An antibody Fv against a winged helix-turn-helix domain

A phenylalanine sits in a loop just beyond a helix that ends in two lysines. It marks our site, a patch of aliphatic and basic side chains on a winged helix-turn-helix domain-containing protein from Nitrosomonadales. Every structure and every effect on binding here comes from a prediction model, so these are presumably sensible guesses, but none is a measurement.

The target: MNKKIPPHKKVAFTEINQQFTGDGAKQQCARLLRALRLFSINTFEASRGLGVYHPPARILQLRKKGFYIETVWQVIEAENGDKHRVGCYVLRRDVNHE

The starting Fv: VH: QVQLQESGPGLVKPSETLSLTCTVSGGSISSSNYNWGWIRQPPGKGLEWIGSIYYDGDTDYNPSLKSRVTISVDTSKNQFSLKMNSMTAADTAVYYCARLRMYYGYGGGGESVSAINYWGQGTLVTVSS VL: QSALTQPPSVSGAPGQRVAISCTGSSANLGLGFNVHWYQQLPRTAPKLLIYGSNRRASGVPDRFSGSQSGTSASLVITGLQPEDEADYFCQSFDLSLFAWVFGTGTKVTVL

Computed backbone of the complex, before any changes:
């Protein structure tokens, strides 16, 4: 089942992809980090929407740089009505680390 | 209490390679809670991040220096090192080694504070004929 | 052009308040990345003063405080003491450079 990029994310992803072009890990991390400032990003959105070929590897690199990124589960509904659990990345901006 | 001490030559000729070592005492360089870095400061000027080495041996370099820099670790000696090729007069600076502190939140995927919480004393490296 | 700009110097009499700005852009502080502050006393290595934008490092007096809003951050010293005469540097992440960057540095002079 193909998942779809939500319309409100498509506009932002277009802008992000134009700002950070290229296939290198650095540019992939930049696109992913910029998007994580705006939304939670699941692995499909990272790969299909942001050209992040190996999301777990890029997330590890961002975590090593000191970005607090949690992996949480989302449930999404496919077009045929089936529900799927997908991994989703959430950047915690550490504004209130208690 | 952790302490960091830079060692290496104070004078390097143009076009040659700088080699510095940082010795860590009072703590293990292998701890997954810490990363290690090099920063430099030209005399009378500001600070420039050179690069970092992570607990797993992975490295990250300042893009403006990446082509000339290698950072490595020797866990048996509790040391990490900087090599910088093709030195010029513009590379004259005080070189600091540093410990970057990382904190992991609940669930193992939490924030790390990548602030430099310990600095070495610094060593002046002059590039001159 | 530096990614983070600070005034070259500020001054104050003992007991006064001084503030040091750290001005960035939409590629760094405008994205809300953490700001760290370092104090460098004359002829010494820097030391961590503030991390995570507003948290004091161990042993740092409460007359030092940090804040961040928009594309700027600020370090404030209240009750200025002679021993506070030093250089101060901010640090954050720049997404366009994809690198950690330091501010240009501010010399605090105690009159």
């Amino acid at each position: 089942m193909n998942k779809k990029i939500p319309p409100h994310k498509k506009v932002a992803f277009t802008e992000i992809n134009q700002q950070f072009t290229g296939d290198g890990a650095k540019q992939q991390c930049a696109r992913l980090l910029r998007a994580l400032r705006l939304f939670s990003i699941n692995t499909f959105e990272a790969s299909r929407g942001l050209g992040v070929y190996h999301p777990p590897a890029r997330i590890l690199q961002l975590r090593k740089k000191g970005f607090y990124i949690e992996t949480v589960w989302q449930v999404i509904e496919a077009e045929n009505g089936d529900k799927h659990r997908v991994g989703c990345y959430v950047l915690r901006r550490d504004v209130n680390h208690e | 209490q952790v302490q960091l001490q830079e060692s290496g030559p104070g004078l390097v000729k143009p076009s040659e390679t700088l080699s510095l070592t940082c010795t860590v005492s009072g703590g293990s360089i292998s701890s997954s809670n810490y990363n290690w870095g090099w920063i430099r400061q030209p005399p009378g000027k500001g600070l420039e991040w050179i690069g970092s080495i992570y607990y797993d041996g992975d490295t990250d370099y300042n893009p403006s220096l990446k082509s000339r820099v290698t950072i490595s670790v020797d866990t048996s000696k509790n040391q990490f090192s900087l090599k910088m090729n093709s030195m010029t007069a513009a590379d004259t600076a005080v070189y600091y080694c540093a410990r970057l502190r990382m904190y992991y939140g609940y669930g193992g995927g939490g924030e790390s504070v990548s602030a430099i919480n310990y600095w070495g004393q610094g060593t002046l490296v002059t590039v001159s004929s | 052009q530096s990614a983070l700009t600070q005034p070259p110097s500020v001054s104050g009499a003992p007991g006064q308040r001084v503030a040091i700005s750290c001005t960035g852009s939409s590629a760094n502080l405008g994205l809300g990345f953490n700001v760290h502050w370092y104090q460098q006393l004359p002829r010494t290595a820097p030391k961590l003063l503030i991390y995570g934008s507003n948290r004091r490092a161990s042993g740092v007096p409460d007359r030092f405080s940090g804040s961040q809003s928009g594309t700027s951050a600020s370090l404030v010293i209240t009750g200025l003491q002679p021993e506070d005469e030093a250089d101060y540097f901010c640090q954050s992440f720049d997404l366009s450079l994809f690198a950690w960057v330091f501010g240009t540095g501010t010399k605090v002079t105690v009159l």

Binder residues are marked HC or LC for heavy or light chain, and unmarked residues, such as our phenylalanine, Phe67, belong to the target. Numbering runs sequentially along each chain, without an antibody numbering scheme. Each trial is compared with the template, the best design up to that point.

Trial 1. We begin with LC L31D, and predicted affinity falls. In the template, LC Leu31 of CDR-L1 lies against Arg34, and its backbone hydrogen bonds to Arg37. Aspartate looks like a natural partner for arginines, yet the variant cannot be placed reliably on the target. Perhaps leucine's contact with the arginine side chain is worth more than a short carboxylate can offer.

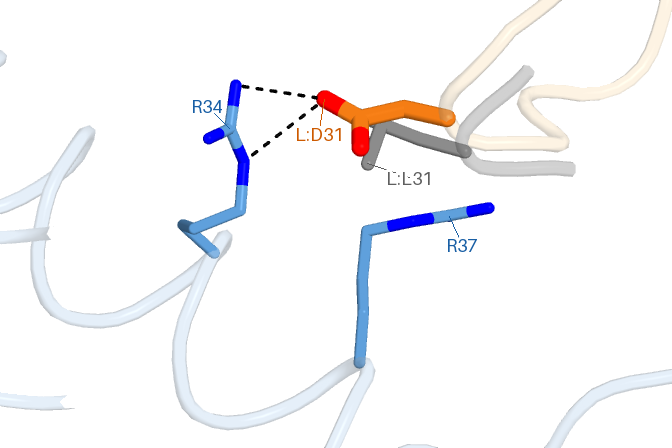
LC L31D beside target Arg34 and Arg37, with the old side chain in gray, the new one in orange and the target's residues in blue. These views use one predicted model apiece and draw its polar contacts as dashes; only those that persist from model to model count as bonds in the text.

Trial 2. LC F33D, in the same loop, is predicted to be severely damaging. LC Phe33 rests against Leu33, Arg37 and Phe67, and with aspartate the binding mode becomes uncertain. These neighbors are largely nonpolar, so the likely cost is trading a broad ring for a small, charged group that prefers water.

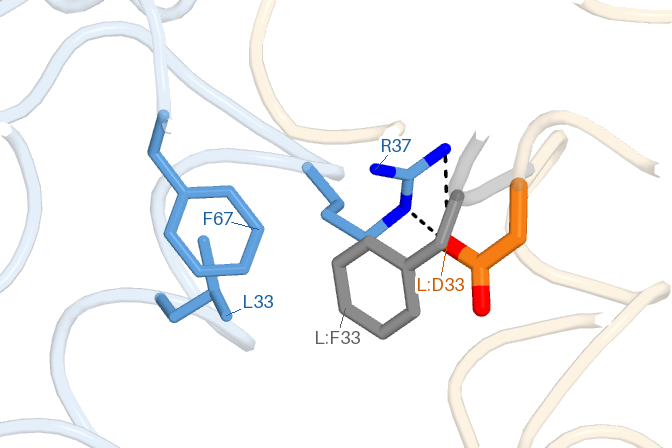
LC F33D with target Leu33, Arg37 and Phe67.

Trial 3. The pair LC F33W/L95F ranks far worse. It enlarges both LC Phe33 and LC Leu95, a CDR-L3 residue nestled among Phe20, Ala30, Leu33 and Arg34. No dependable complex emerges. Both replacements are hydrophobic, so crowding is plausible, but we cannot say which is responsible.

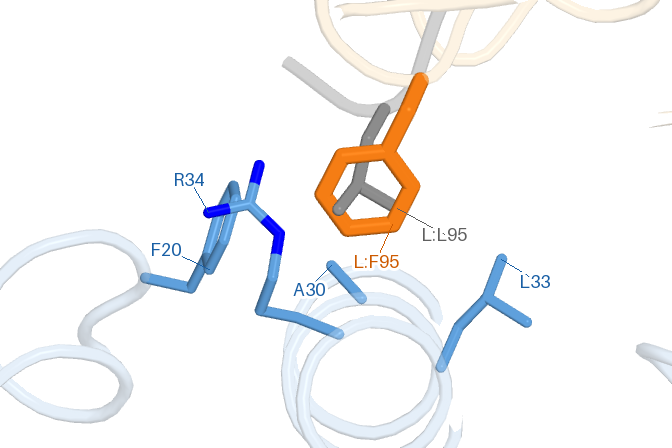
LC L95F with target Phe20, Ala30, Leu33 and Arg34.

Trial 4. With LC G32Q, predicted affinity is essentially unchanged. The glycine only grazes Arg37, whereas the glutamine reaches out to hydrogen bond with Arg93, and HC Ser112 gains contact with Gly66. An exposed hydrogen bond competes with water, which may explain the lack of benefit. The substitution is tolerated, but we keep the template.

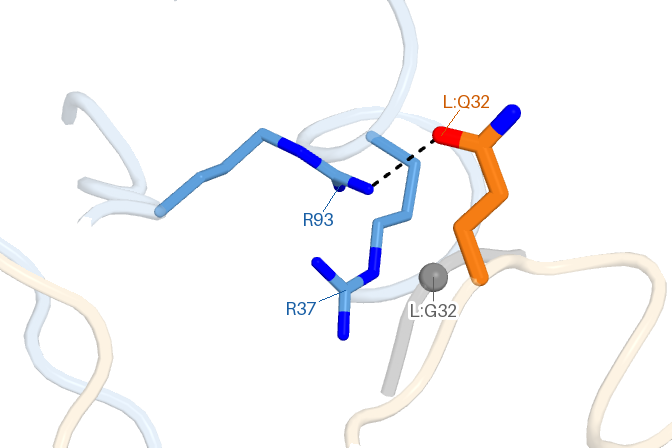
LC G32Q with target Arg37 and Arg93.

Trial 5. Next comes HC Y54T/LC F98V, and predicted affinity drops sharply. HC Tyr54 in CDR-H2 lies along Lys64, while LC Phe98 in CDR-L3 spans Lys26, Cys29, Ala30, Leu62 and Lys65. The variant has no convincing position on the target. Short, branched side chains probably cannot cover what the rings cover, though the two losses cannot be separated.

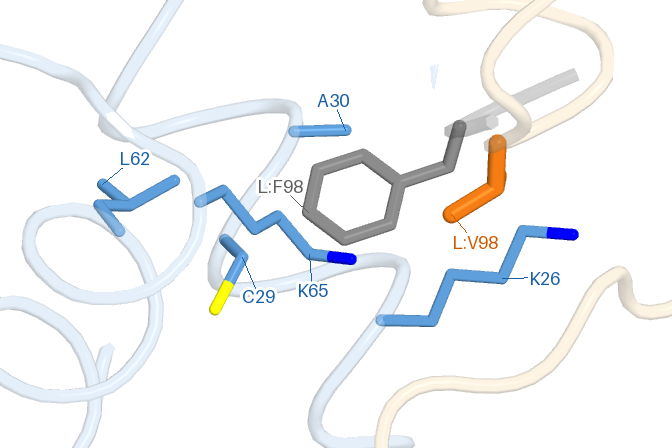
LC F98V, laid onto the earlier design's pose, with target Lys26, Cys29, Ala30, Leu62 and Lys65.

Trial 6. LC L95Y on its own ranks much worse. The leucine's fit among Phe20, Ala30, Leu33 and Arg34 gives way to an unresolved binding mode. Tyrosine is longer, flatter and tipped with a hydroxyl, and I read this as a recess better shaped for a compact aliphatic group.

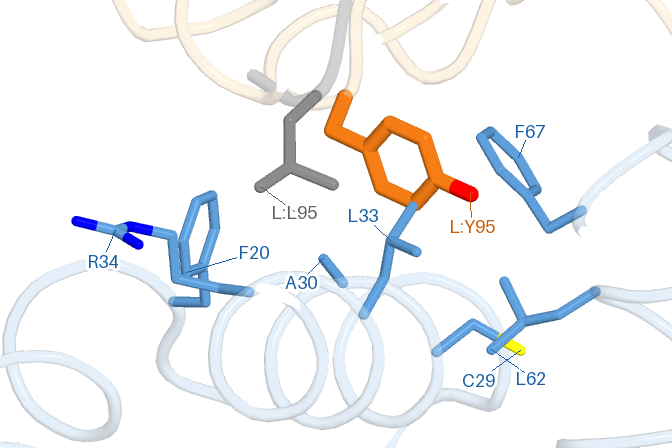
LC L95Y, laid onto the earlier design's pose, with target Phe20, Cys29, Ala30, Leu33, Arg34, Leu62 and Phe67.

Trial 7. For LC L95K, the prediction is heavy damage, again without a trustworthy complex. Lysine is flexible, but it would bring a positive charge into leucine's mostly nonpolar surroundings, next to Arg34. Taken with tyrosine, this suggests that both shape and hydrophobicity matter here.

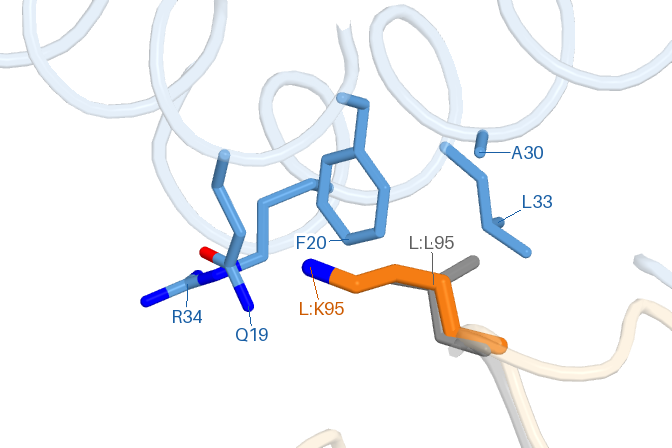
LC L95K, laid onto the earlier design's pose, with target Gln19, Phe20, Ala30, Leu33 and Arg34.

Trial 8. Combining LC L31I/F33D lowers predicted affinity steeply. The original residues cover Leu33, Arg34, Arg37 and Phe67 between them, and the variant's placement is unclear. LC F33D alone already causes a large fall, so we learn little about isoleucine, except that it offers no rescue.

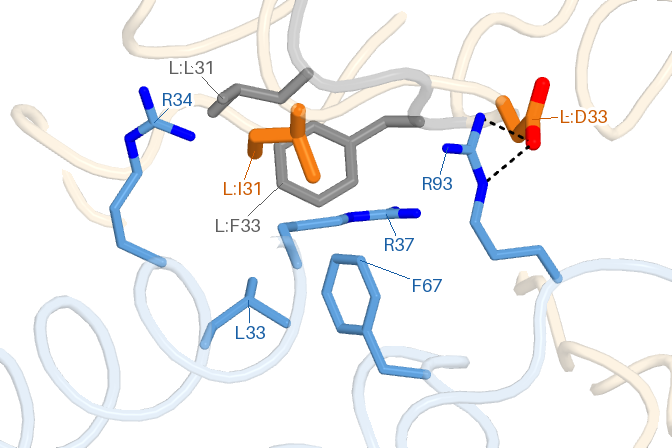
LC L31I/F33D with target Leu33, Arg34, Arg37, Phe67 and Arg93.

Trial 9. LC S96E/F98L ranks far below the template. LC Ser96 only brushes Phe20, while LC Phe98 reaches from Lys26 to Lys65, and the new contacts cannot be read with confidence. Losing the ring is a reasonable suspect, as in trial 5, but the added charge could also contribute.

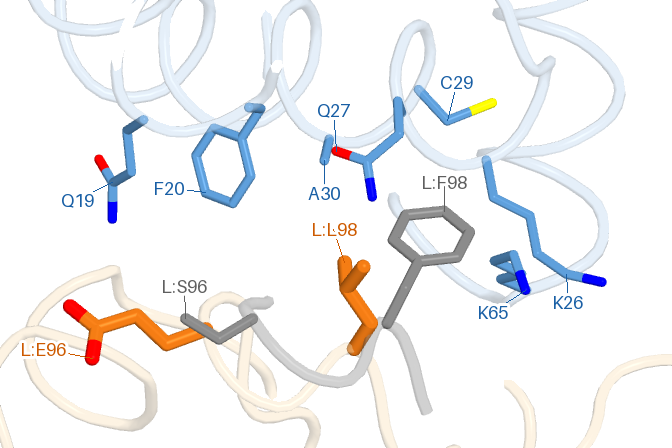
LC S96E/F98L with target Gln19, Phe20, Lys26, Gln27, Cys29, Ala30 and Lys65.

Trial 10. We turn to LC F93I, which is predicted to be highly damaging. LC Phe93 in CDR-L3 meets both Lys65 and Phe67, and the isoleucine variant finds no well-defined orientation. Hydrophobicity alone seems insufficient: a flat ring can lie along a lysine and meet another aromatic in ways a branched chain cannot.

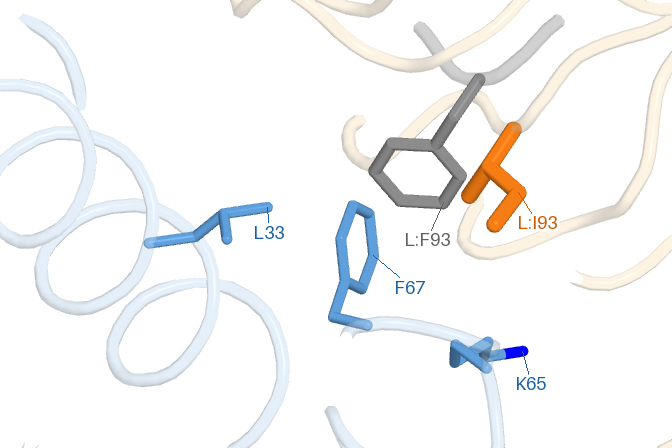
LC F93I with target Leu33, Lys65 and Phe67.

Trial 11. With HC S114Y in CDR-H3, predicted affinity falls a long way. The serine makes only light contact with Lys65 and Gly66, and tyrosine leaves the docking in doubt. Light contact need not mean spare room, and this position may pass too close to the target's backbone to hold a ring.

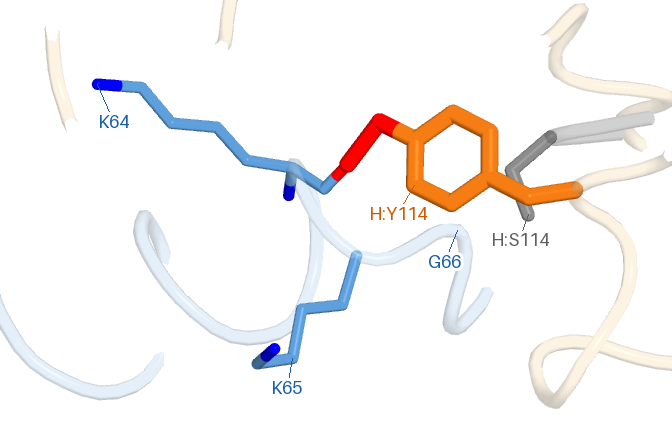
HC S114Y with target Lys64, Lys65 and Gly66.

Trial 12. With HC E111I, also in CDR-H3, predicted affinity rises strongly. The glutamate sits against Asp94, placing like charges together. Isoleucine instead settles against Phe67, Leu91 and Arg93. Nearby, HC Met102 gains Gly66, HC Tyr104 gains Tyr68, and HC Gly110 forms a backbone-to-backbone hydrogen bond with Asp94. Relief of repulsion and new hydrophobic contact probably both help the loop seat itself. This variant becomes the template.

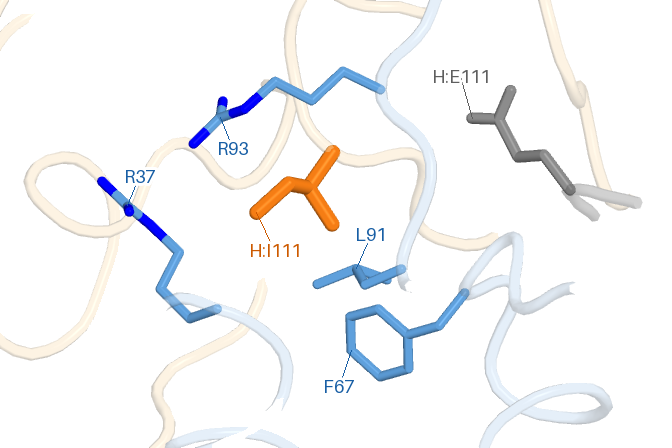
HC E111I, with the old binder laid onto the new pose, beside target Arg37, Phe67, Leu91 and Arg93.

Trial 13. The pair HC Y55W/V113T is predicted to be advantageous. Each position keeps its partner: HC Trp55 in CDR-H2 lies against Lys64, and HC Thr113 in CDR-H3 against Phe67. HC Tyr104 now touches Phe67 too, and HC Gly105 forms a backbone-to-backbone hydrogen bond with Val95, while HC Asp56 loses some close contact with Lys64. The larger ring may cover the lysine better, or threonine may adjust the loop, but neither is tested alone. Both go into the new template.

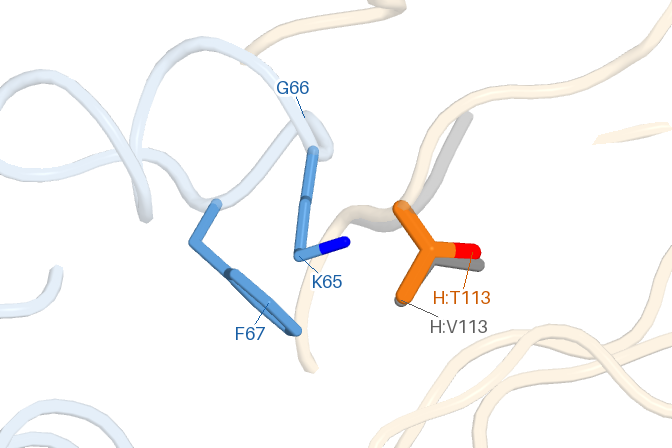
HC V113T with target Lys65, Gly66 and Phe67.

Trial 14. HC Y104V ranks worse. In the template, this CDR-H3 tyrosine hydrogen bonds to the backbone of Arg63 and lies across Gly66, Phe67 and Tyr68. Valine keeps only Tyr68. It lacks both the reach and the hydroxyl, which plausibly accounts for the decline.

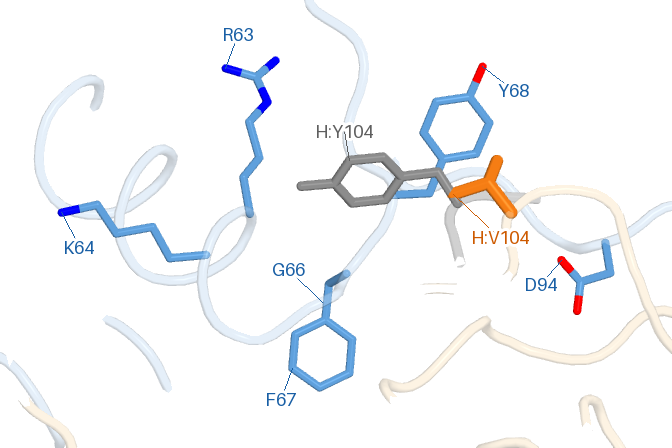
HC Y104V with target Arg63, Lys64, Gly66, Phe67, Tyr68 and Asp94.

Trial 15. For HC W55E/Y104I, predicted affinity falls. Where tryptophan lies against Lys64, glutamate makes no lasting target contact, despite its complementary charge. Isoleucine, like valine, keeps Tyr68 but gives up Arg63, Gly66 and Phe67, and HC Ile111 loses Arg93. Either substitution could contribute, although the pattern at HC position 104 echoes the previous trial.

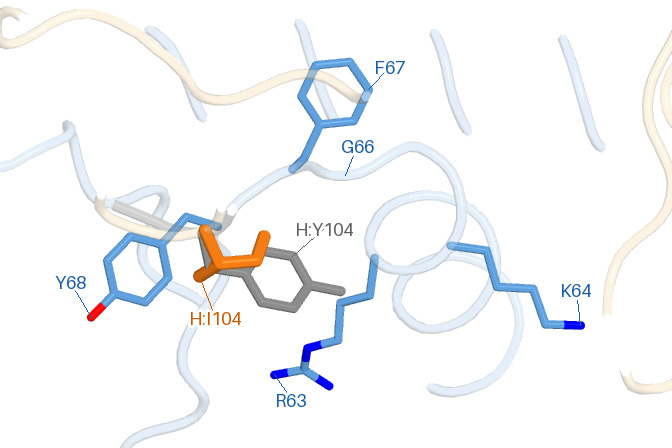
HC Y104I with target Arg63, Lys64, Gly66, Phe67 and Tyr68.

Trial 16. LC F33S ranks much worse. In this template LC Phe33 contacts Leu33 and Phe67, and with serine no reliable arrangement is found. Serine is neutral, so charge is unlikely to be the whole story behind the earlier aspartate result. The common factor is removal of the ring from a hydrophobic patch.

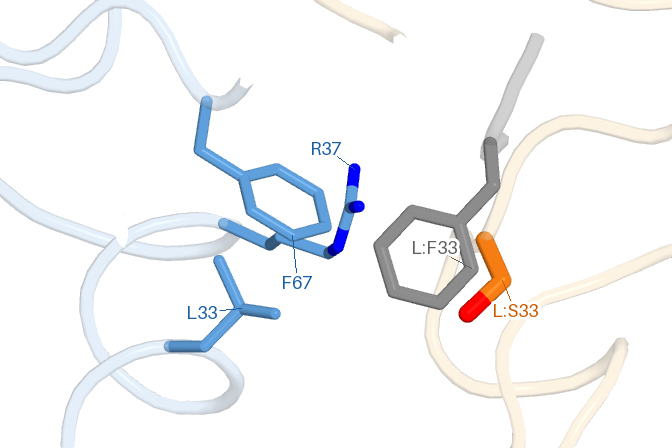
LC F33S with target Leu33, Arg37 and Phe67.

Trial 17. LC L95Y, now on the current template, is predicted to be very damaging. This time we can see the contacts: tyrosine keeps Phe20, Ala30 and Arg34 and hydrogen bonds to the backbone of Ala30, but loses Leu33. HC Tyr106 gains His97, yet HC Asp60 loses its salt bridge to Lys26, HC Tyr104 loses Phe67, and LC Leu31 loses Arg34. The ring appears to fit only by shifting the wider interface, so the template stands.

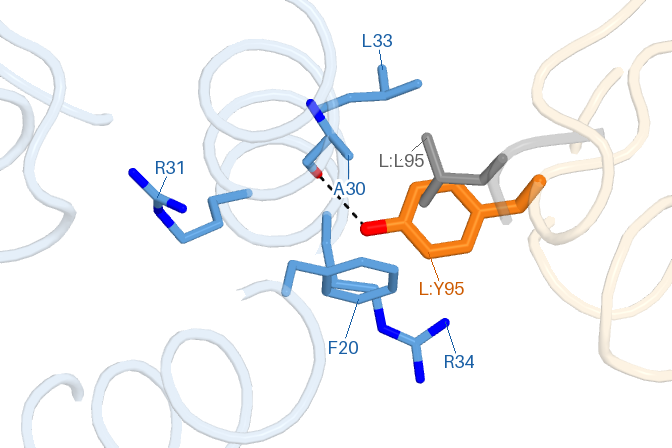
LC L95Y with target Phe20, Ala30, Arg31, Leu33 and Arg34.

The best design is therefore the one from trial 13, carrying HC Y55W/E111I/V113T and the original light chain. It ranks far better than the start, and its interface is predicted with confidence.

Its sequence: VH: QVQLQESGPGLVKPSETLSLTCTVSGGSISSSNYNWGWIRQPPGKGLEWIGSIYWDGDTDYNPSLKSRVTISVDTSKNQFSLKMNSMTAADTAVYYCARLRMYYGYGGGGISTSAINYWGQGTLVTVSS VL: QSALTQPPSVSGAPGQRVAISCTGSSANLGLGFNVHWYQQLPRTAPKLLIYGSNRRASGVPDRFSGSQSGTSASLVITGLQPEDEADYFCQSFDLSLFAWVFGTGTKVTVL

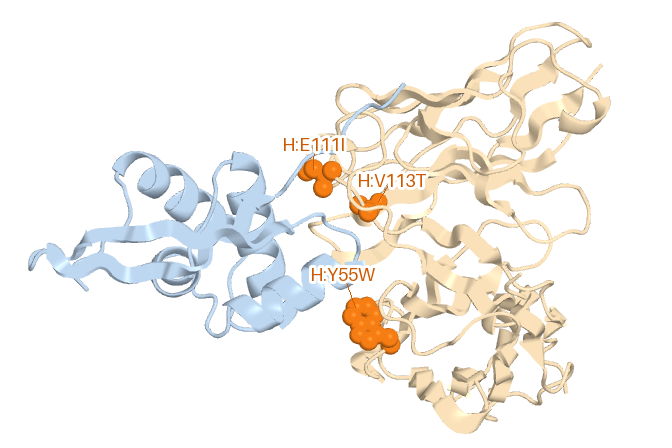
The whole final complex, with the target in pale blue, the binder in pale orange and the side chains that differ from the start as orange spheres.

So what does this target want? The predictions favor hydrophobic side chains of the proper shape around Phe67 and Leu33: phenylalanine at LC 33 and LC 93, leucine at LC 95, and isoleucine at HC 111, reaching toward Leu91. They also favor leucine at LC 31 against the arginines, and tyrosine at HC 104, with its ring across the loop and its hydrogen bond to the Arg63 backbone. LC Phe98 looks worth keeping, though it is changed only in pairs.

Around the lysines, the favored design combines rings and charges. HC Tyr54 and HC Trp55 lie against Lys64, HC Asp56 and HC Asp58 form salt bridges with it, and HC Asp60 pairs with Lys26 and Lys65. A small serine at HC 114 hydrogen bonds to the backbone of Lys65 and Gly66.

The predictions argue against an acid near Asp94, against bulk at HC 114, against tyrosine or lysine at LC 95, and against shrinking the interface aromatics. Basic as this site is, they give no support to trading its hydrophobic partners for acids.